The target is an ester cyclase from Burkholderiaceae. Its binding site is a largely hydrophobic face of β-strands, bordered by loops and short helical segments. The binder is a 72-residue miniprotein that lays two helices across this face. All structures and effects described here are computed, and none has been confirmed by experiment.

Target sequence: MTASNETGHVARRGVITRFYRAIELADIPLLRTAVTSDWQYLPSASGQPIGAEQLAPMLADLLHALPDMKIILLDVLIHDAMVGVRAKVTGTQSGPLMGIPATSKVVDFAIHSFHELRDDRIAKTWHLEDWLGLFRQIGELPPGLTNRPA

Starting binder sequence: MESITFKELLEIMLEEMKDPFYDLAGDLEDNGEDFSPEELKQYKSIYRQMKFFFEQAMELLEDFDEEEDDED

This is the structural model for those sequences.
């Protein structure tokens, strides 16, 4: 019983690790081994769930902007079919990112997710990136969002 | 890693992101005309995506609370 629970958590952590490795490398074939064929990635700019085909160009753009990108998993916690992941992304902005020309600055920003698992694969992902924290680090904030003295 | 629960991790995620979320919401409401059209579109999209995550995370936390309240 205890060994079965630990084995299940190890397998589920393996799927999670593979998922984030795929994102880090923009490796869509690897991503497809970690997610279900009907995988839903939420939210999106359109308001509709997206899958691996729609995510692929977004990952390619991100990796172009941050070619040395690393995803560091800080917490991975499993509750039944749900997995919570607190992580951070590090890299050097050497390409355009969300309309901002390359700044050559090193960035370190939070990403948070929870995932619903089905059949030992990720069926649904809710994600959040701290884009504003990133924009502050590269110094490209709109006037109302500029870092100001406390 | 095993020192906190899934519920506690979800609460940490929300707490870490609440200030950026409310800061963006306030700037869009108060200073939206200071953004270029492209910035405004981008920041509105970021705001909507953050709001969606918060709403989904809070809904999941509410399910945990309902499970604890089933003694009645």
């Amino acid at each position: 019983m205890t060994a079965s629970n630990e084995t299940g958590h190890v397998a589920r952590r393996g799927v999670i690790t593979r998922f984030y490795r795929a994102i880090e490398l923009a490796d869509i074939p690897l991503l497809r081994t970690a997610v279900t064929s009907d995988w839903q990635y939420l939210p999106s700019a359109s308001g509709q769930p997206i899958g691996a085909e729609q995510l692929a160009p977004m990952l390619a753009d991100l990796l172009h902007a941050l070619p040395d990108m690393k995803i560091i998993l800080l917490d991975v916690l499993i509750h039944d079919a749900m997995v919570g992941v607190r992580a951070k992304v590090t890299g050097t902005q050497s390409g355009p990112l969300m309309g901002i020309p390359a700044t050559s600055k090193v960035v370190d920003f939070a990403i948070h997710s929870f995932h619903e698992l089905r059949d030992d694969r990720i069926a649904k992902t809710w994600h959040l990136e701290d884009w504003l924290g990133l924009f502050r680090q590269i110094g490209e904030l709109p006037p109302g969002l500029t870092n100001r003295p406390a | 890693m095993e020192s906190i629960t899934f519920k506690e991790l979800l609460e940490i995620m929300l707490e870490e992101m609440k200030d950026p979320f409310y800061d963006l919401a306030g700037d869009l409401e108060d200073n939206g005309e200071d953004f270029s059209p492209e910035e405004l579109k981008q920041y509105k999209s970021i705001y909507r995506q953050m709001k969606f995550f918060f709403e989904q995370a809070m809904e999941l936390l509410e399910d945990f609370d309902e499970e604890e309240d089933d003694e009645d």

Every replacement is in the binder. Each mutant is made from, and compared with, the reference, meaning the best design up to that point.

## Mutant 1: Q42M

The Q42M change seems, in the prediction, to hurt binding. Binder Q42, in helix 2, rests against target M98 and hydrogen-bonds to its backbone. Methionine keeps the M98 contact and reaches target F135, but lacks the amide that makes the bond. The added nonpolar contact apparently does not make up for the lost polar one.

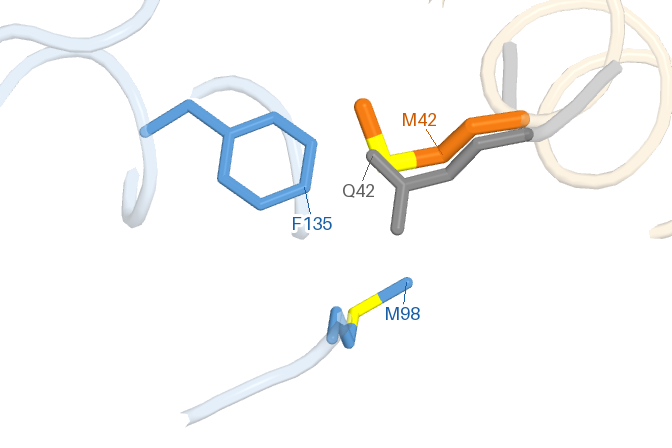
Q42M beside target M98 and F135, with the old side chain in gray, the new one in orange and target residues in blue. Dashes in these pictures mark polar contacts in a single prediction; the description keeps to bonds found in a majority of the models.

## Mutant 2: E16N and Y43I

Relative to the reference, E16N with Y43I is predicted to bind far worse. In helix 1, binder E16 forms a salt bridge with target R86 and a hydrogen bond to H112. In helix 2, binder Y43 lies against target L132, F135, P142 and L145. Asparagine is shorter and uncharged, and isoleucine lacks the broad ring. The mutant has no reliable placement on the target, and either replacement could be responsible.

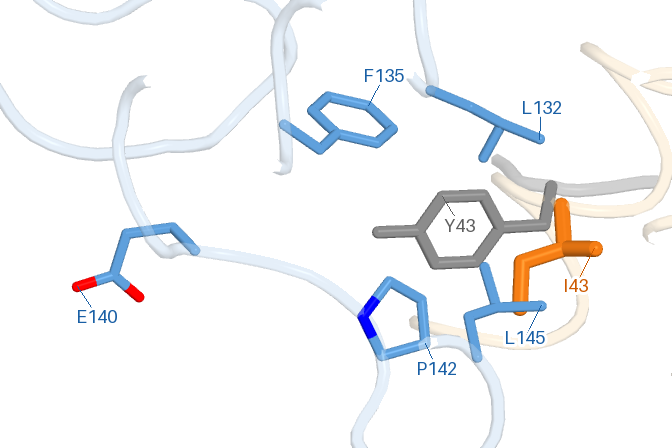
Y43I with target L132, F135, E140, P142 and L145.

## Mutant 3: L9Q and F52L

The affinity of the L9Q/F52L mutant is estimated to be far lower than that of the reference. Binder L9, in helix 1, sits on target D75, L77, G84 and R86, while binder F52, in helix 2, meets target L42, P43 and W126. The pair puts a polar amide into one packed site and shrinks the side chain at the other. No dependable binding mode emerges, and this mutant alone cannot separate the two effects.

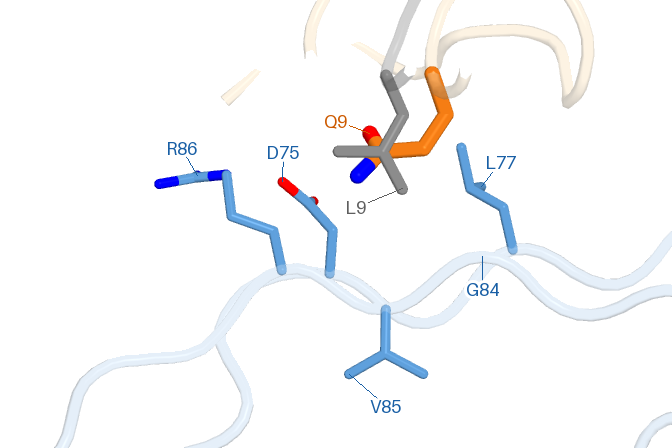
L9Q with target D75, L77, G84, V85 and R86.

## Mutant 4: M1Y

If M1Y is adopted, the reference is expected to remain the better binder. Neither methionine nor tyrosine at the binder's N-terminus holds a steady contact with the target. Binder F6 picks up target L77, but the contacts do not explain the decline.

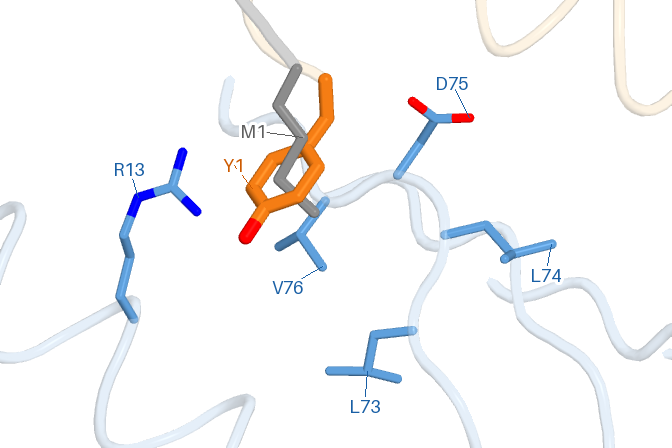
M1Y with target R13, L73, L74, D75 and V76.

## Mutant 5: A57W

A57W, compared with the reference, produces much looser predicted binding. Binder A57, in helix 2, points its methyl group at target F114. With tryptophan there, the complex can no longer be modelled with confidence. The likely reason is that the helix lies too close to the strands to admit an indole ring.

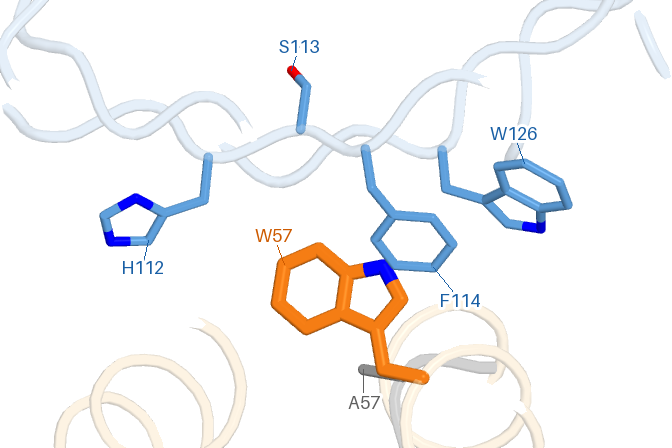
A57W, laid onto the earlier design's pose, with target H112, S113, F114 and W126.

## Mutant 6: M13F and F54D

Together, M13F and F54D seem to hurt predicted binding severely. Binder M13, in helix 1, lies along target G84, V85, R86 and H112, whereas binder F54, in helix 2, only grazes target L128. The mutant's position on the target is unresolved. A rigid ring may not fit where methionine does, or aspartate may disturb the binder's own hydrophobic packing, or both.

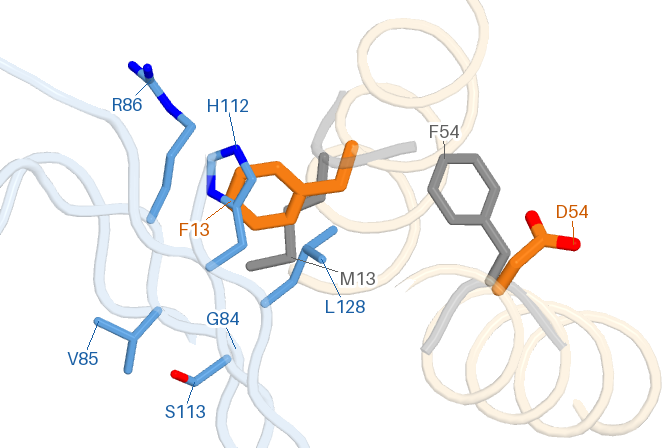
M13F and F54D, laid onto the earlier design's pose, with target G84, V85, R86, H112, S113 and L128.

## Mutant 7: Q42F

Relative to the reference, Q42F is predicted to bind worse. Like methionine, phenylalanine touches target M98 and F135 but gives up the hydrogen bond to the M98 backbone. Two differently shaped hydrophobic residues thus fare alike, which suggests that this position is better served by a polar amide than by extra nonpolar surface.

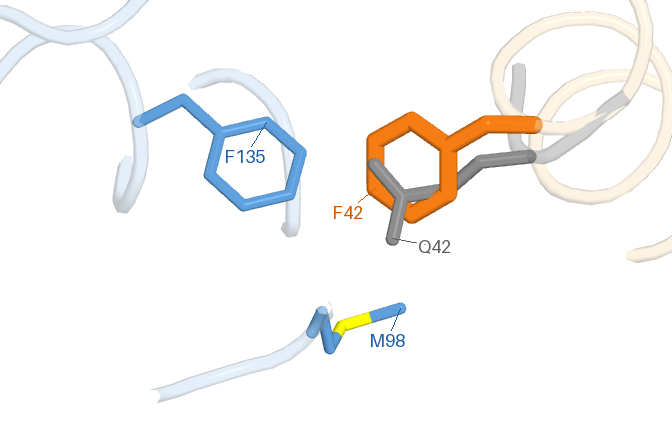
Q42F with target M98 and F135.

## Mutant 8: M13V

The M13V mutant's affinity is estimated to be far below that of the reference. Methionine here stretches across target G84, V85, R86 and H112, and valine leaves the binder without a well-defined placement. Being short and β-branched, valine probably cannot fill the space above G84, which has no side chain, and it also suits a helix less well. Hydrophobicity alone appears insufficient at this position.

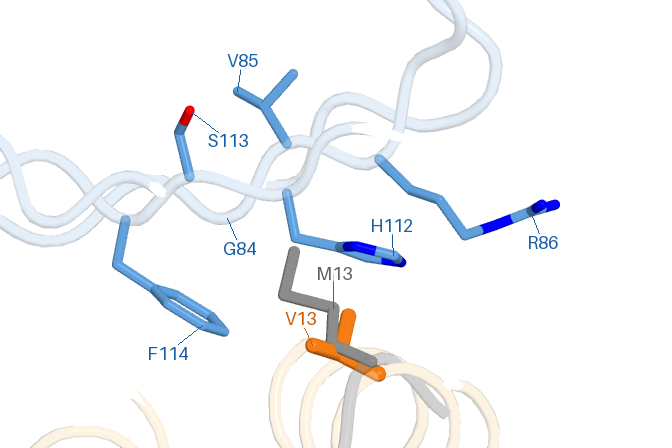
M13V with target G84, V85, R86, H112, S113 and F114.

## Mutant 9: M17Y and Y43E

If M17Y and Y43E are introduced, the reference is expected to be much the better binder. Binder M17, in helix 1, contacts target H112, L128 and D130, and tyrosine is bulkier and stiffer. Glutamate at binder position 43 would bring a charge to the nonpolar patch around target L132, F135 and P142. No credible complex is obtained, and the loss cannot be assigned to either replacement.

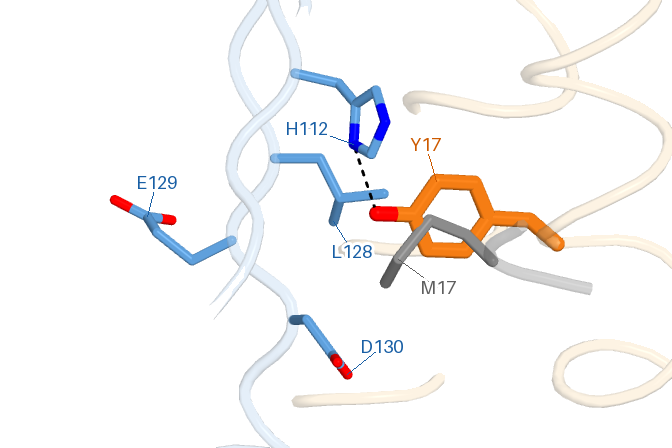
M17Y with target H112, L128, E129 and D130.

## Mutant 10: E16Q and F53Y

E16Q with F53Y produces far looser computed binding than the reference. Glutamine retains the length of binder E16 but not the charge that pairs with target R86. Binder F53, in helix 2, is surrounded by target H112, F114, W126, H127 and L128, and tyrosine adds a hydroxyl to this enclosed ring. Although both replacements look conservative, together they leave the binding mode uncertain.

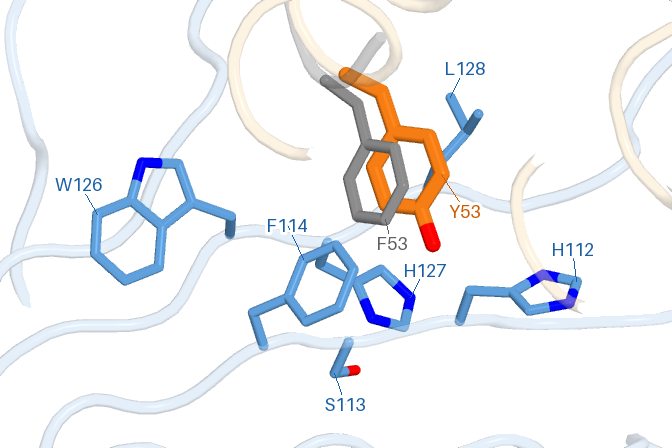
F53Y with target H112, S113, F114, W126, H127 and L128.

## Mutant 11: F52L

The F52L change alone seems to hurt predicted binding. Leucine still touches target P43 but loses L42 and W126, so the reach of the aromatic ring probably matters. Contacts with target F114 also shift, as binder L10 loses one and binder Q56 gains one. The complex nonetheless stays defined, which implies that L9Q contributes to the much larger loss in mutant 3.

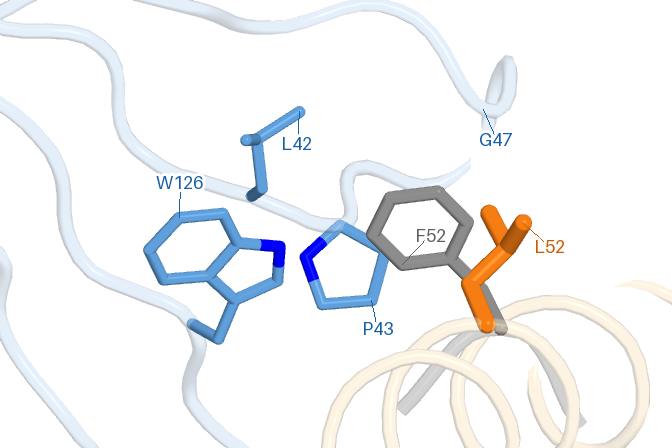
F52L with target L42, P43, G47 and W126.

## Mutant 12: L9N and F53S

Relative to the reference, L9N with F53S is predicted to bind far worse. Asparagine makes the binder's contact with target L77 and G84 polar, and serine removes the ring that fills the space among target H112, F114, W126 and L128. The binder finds no convincing position. Lost hydrophobic packing is a plausible cause at both sites, though their shares are unknown.

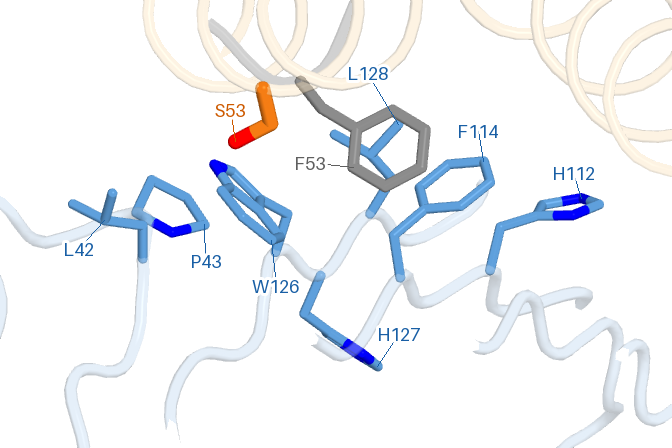
F53S with target L42, P43, H112, F114, W126, H127 and L128.

## Mutant 13: F64L

The F64L mutant's affinity is estimated to be higher than that of the reference. Binder position 64, late in helix 2, touches target H79 with either side chain. Binder F6 gains target L77, but it does so in the less favorable mutants 1, 4, 7 and 11 as well, so that contact does not account for the gain. The smaller leucine may simply sit more easily at this edge of the site. F64L is carried forward as the new reference.

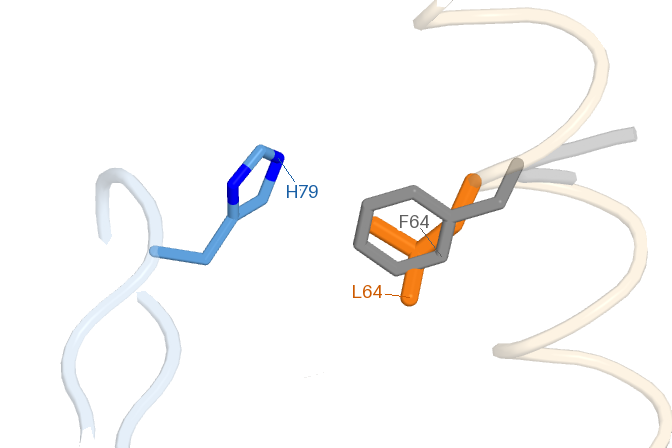
F64L with target H79.

## Mutant 14: L9Y and D23R

If L9Y and D23R are added, the reference is expected to remain by far the better binder. Tyrosine may crowd the place that binder L9 occupies against target D75, L77 and R86. Binder D23, in helix 1, forms a salt bridge with target R148 in the current reference, and arginine would set like charges together. The docked arrangement becomes unreliable, with crowding and repulsion both possible causes.

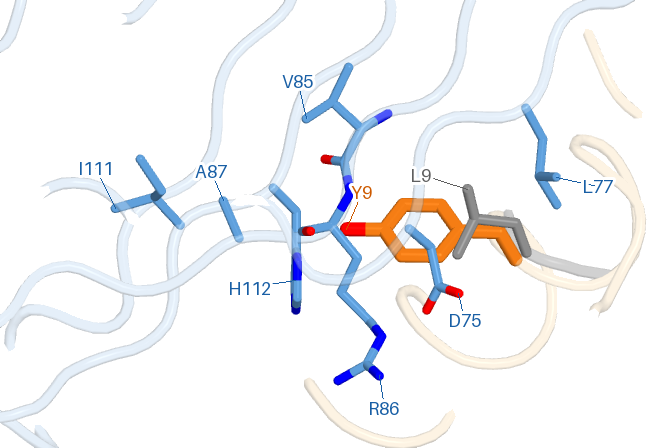
L9Y, laid onto the earlier design's pose, with target D75, L77, V85, R86, A87, I111 and H112.

## Mutant 15: E2S and F35Y

E2S with F35Y produces tighter predicted binding than the reference. Binder position 2 has no stable target contact before or after. In the loop between the binder's helices, F35 touches target P142 and P143, whereas tyrosine retains only P142. These contacts offer no explanation for the improvement, and neither replacement can be credited alone. Both join F64L in the new reference.

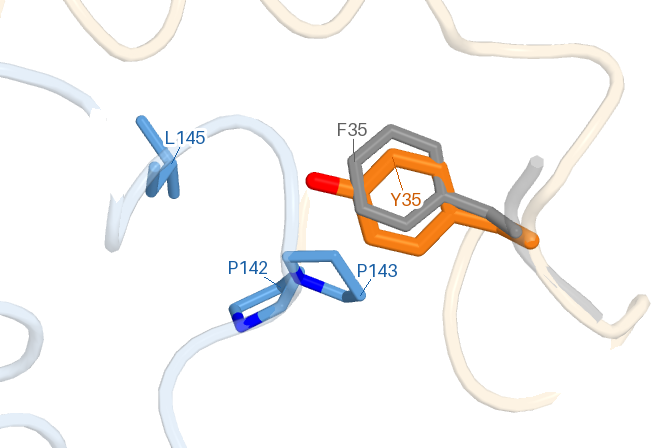
F35Y with target P142, P143 and L145.

## Mutant 16: L64M

The L64M change seems to make little difference to predicted binding. Methionine preserves the contact with target H79, although the hydrogen bond from binder E67 to H79 disappears. Either medium-sized nonpolar side chain appears adequate here, and that hydrogen bond seems to add little. The reference keeps leucine.

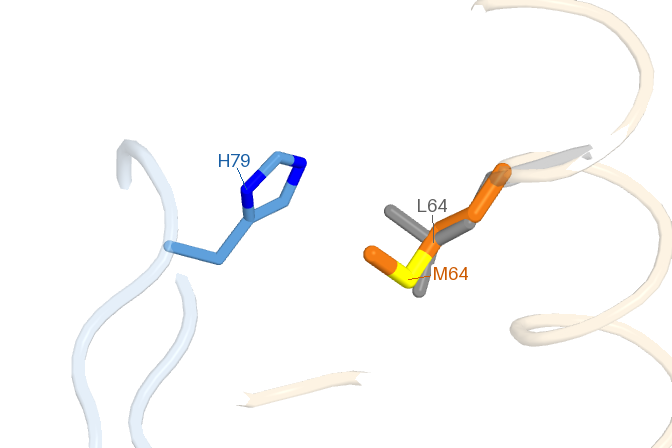
L64M with target H79.

## Mutant 17: D23E

Relative to the reference, D23E is predicted to bind about equally well. Aspartate lies against target R148 and pairs with its charge, while the longer glutamate pairs with target R136, the partner of D23 in the starting design. One salt bridge is exchanged for another, suggesting that either arginine will serve. The reference keeps aspartate.

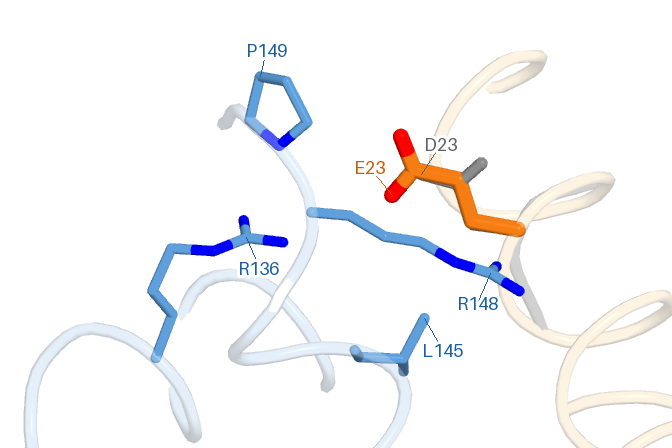
D23E with target R136, L145, R148 and P149.

## Mutant 18: F53Y

The F53Y mutant's affinity is estimated to be far lower than that of the reference. Tyrosine retains the contacts with target H112, F114, W126, H127 and L128, but the surroundings adjust. Binder M13 loses target G84 and gains a backbone hydrogen bond to H112, binder E16 presses against H112, and binder L60 reaches target M82. The hydroxyl is probably costly to bury and may displace neighboring groups. F53Y could therefore explain much of the loss in mutant 10, leaving the effect of E16Q unknown.

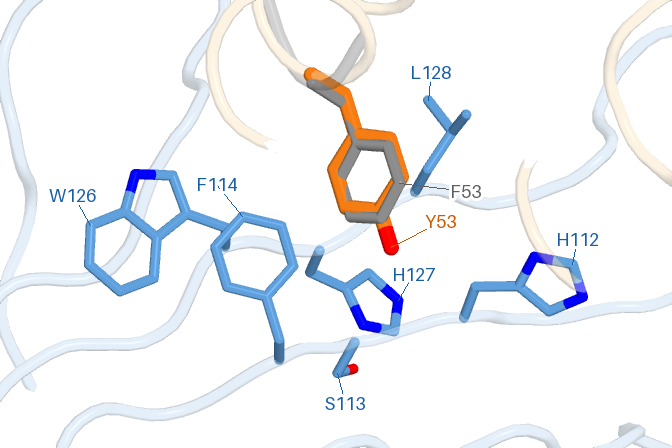
F53Y with target H112, S113, F114, W126, H127 and L128.

## The final design

The best design overall is mutant 15, which carries E2S, F35Y and F64L. It is predicted to bind far better than the starting design, and its interface is modelled with confidence.

Final binder sequence: MSSITFKELLEIMLEEMKDPFYDLAGDLEDNGEDYSPEELKQYKSIYRQMKFFFEQAMELLEDLDEEEDDED

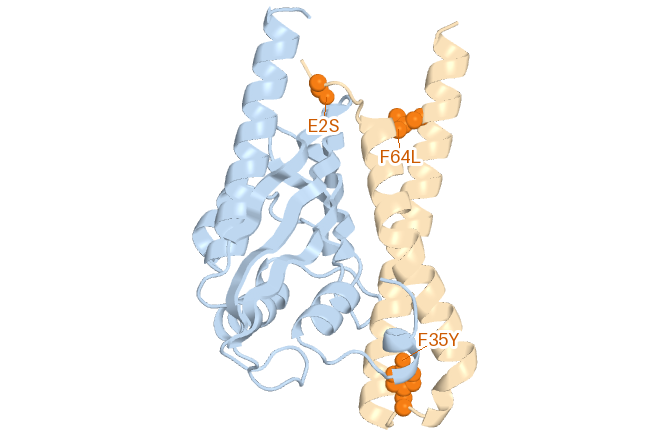
The whole final complex, with the target in pale blue, the binder in pale orange and the side chains that differ from the start as orange spheres.

## What the target favors

The predictions favor a closely fitted hydrophobic core against the target's strands. Single replacements give the clearest evidence, pointing to a long, flexible methionine at binder position 13 over target G84 and H112, phenylalanine at 53 among target H112, F114, W126 and L128, and a small residue at 57 facing target F114. Phenylalanine is also preferred to leucine at 52, where it reaches target L42 and W126. Binder L9, M17 and Y43 extend this packing, and every mutant that alters them fares far worse, but each is changed only alongside another residue.

Around the core, the models support an acid at binder position 23 near target R136 or R148, and leucine or methionine at 64 beside target H79. Glutamine is favored over hydrophobic residues at 42, although its hydrogen bond to target M98 is absent from the final model. The salt bridge from binder E16 to target R86 persists, but its value is not tested alone.

The predictions argue against shortening residue 13, enlarging residue 57 or adding a hydroxyl at 53, and less directly against polar groups at 9 or a positive charge at 23. The computed gains all come from the periphery, with the core residues left unchanged.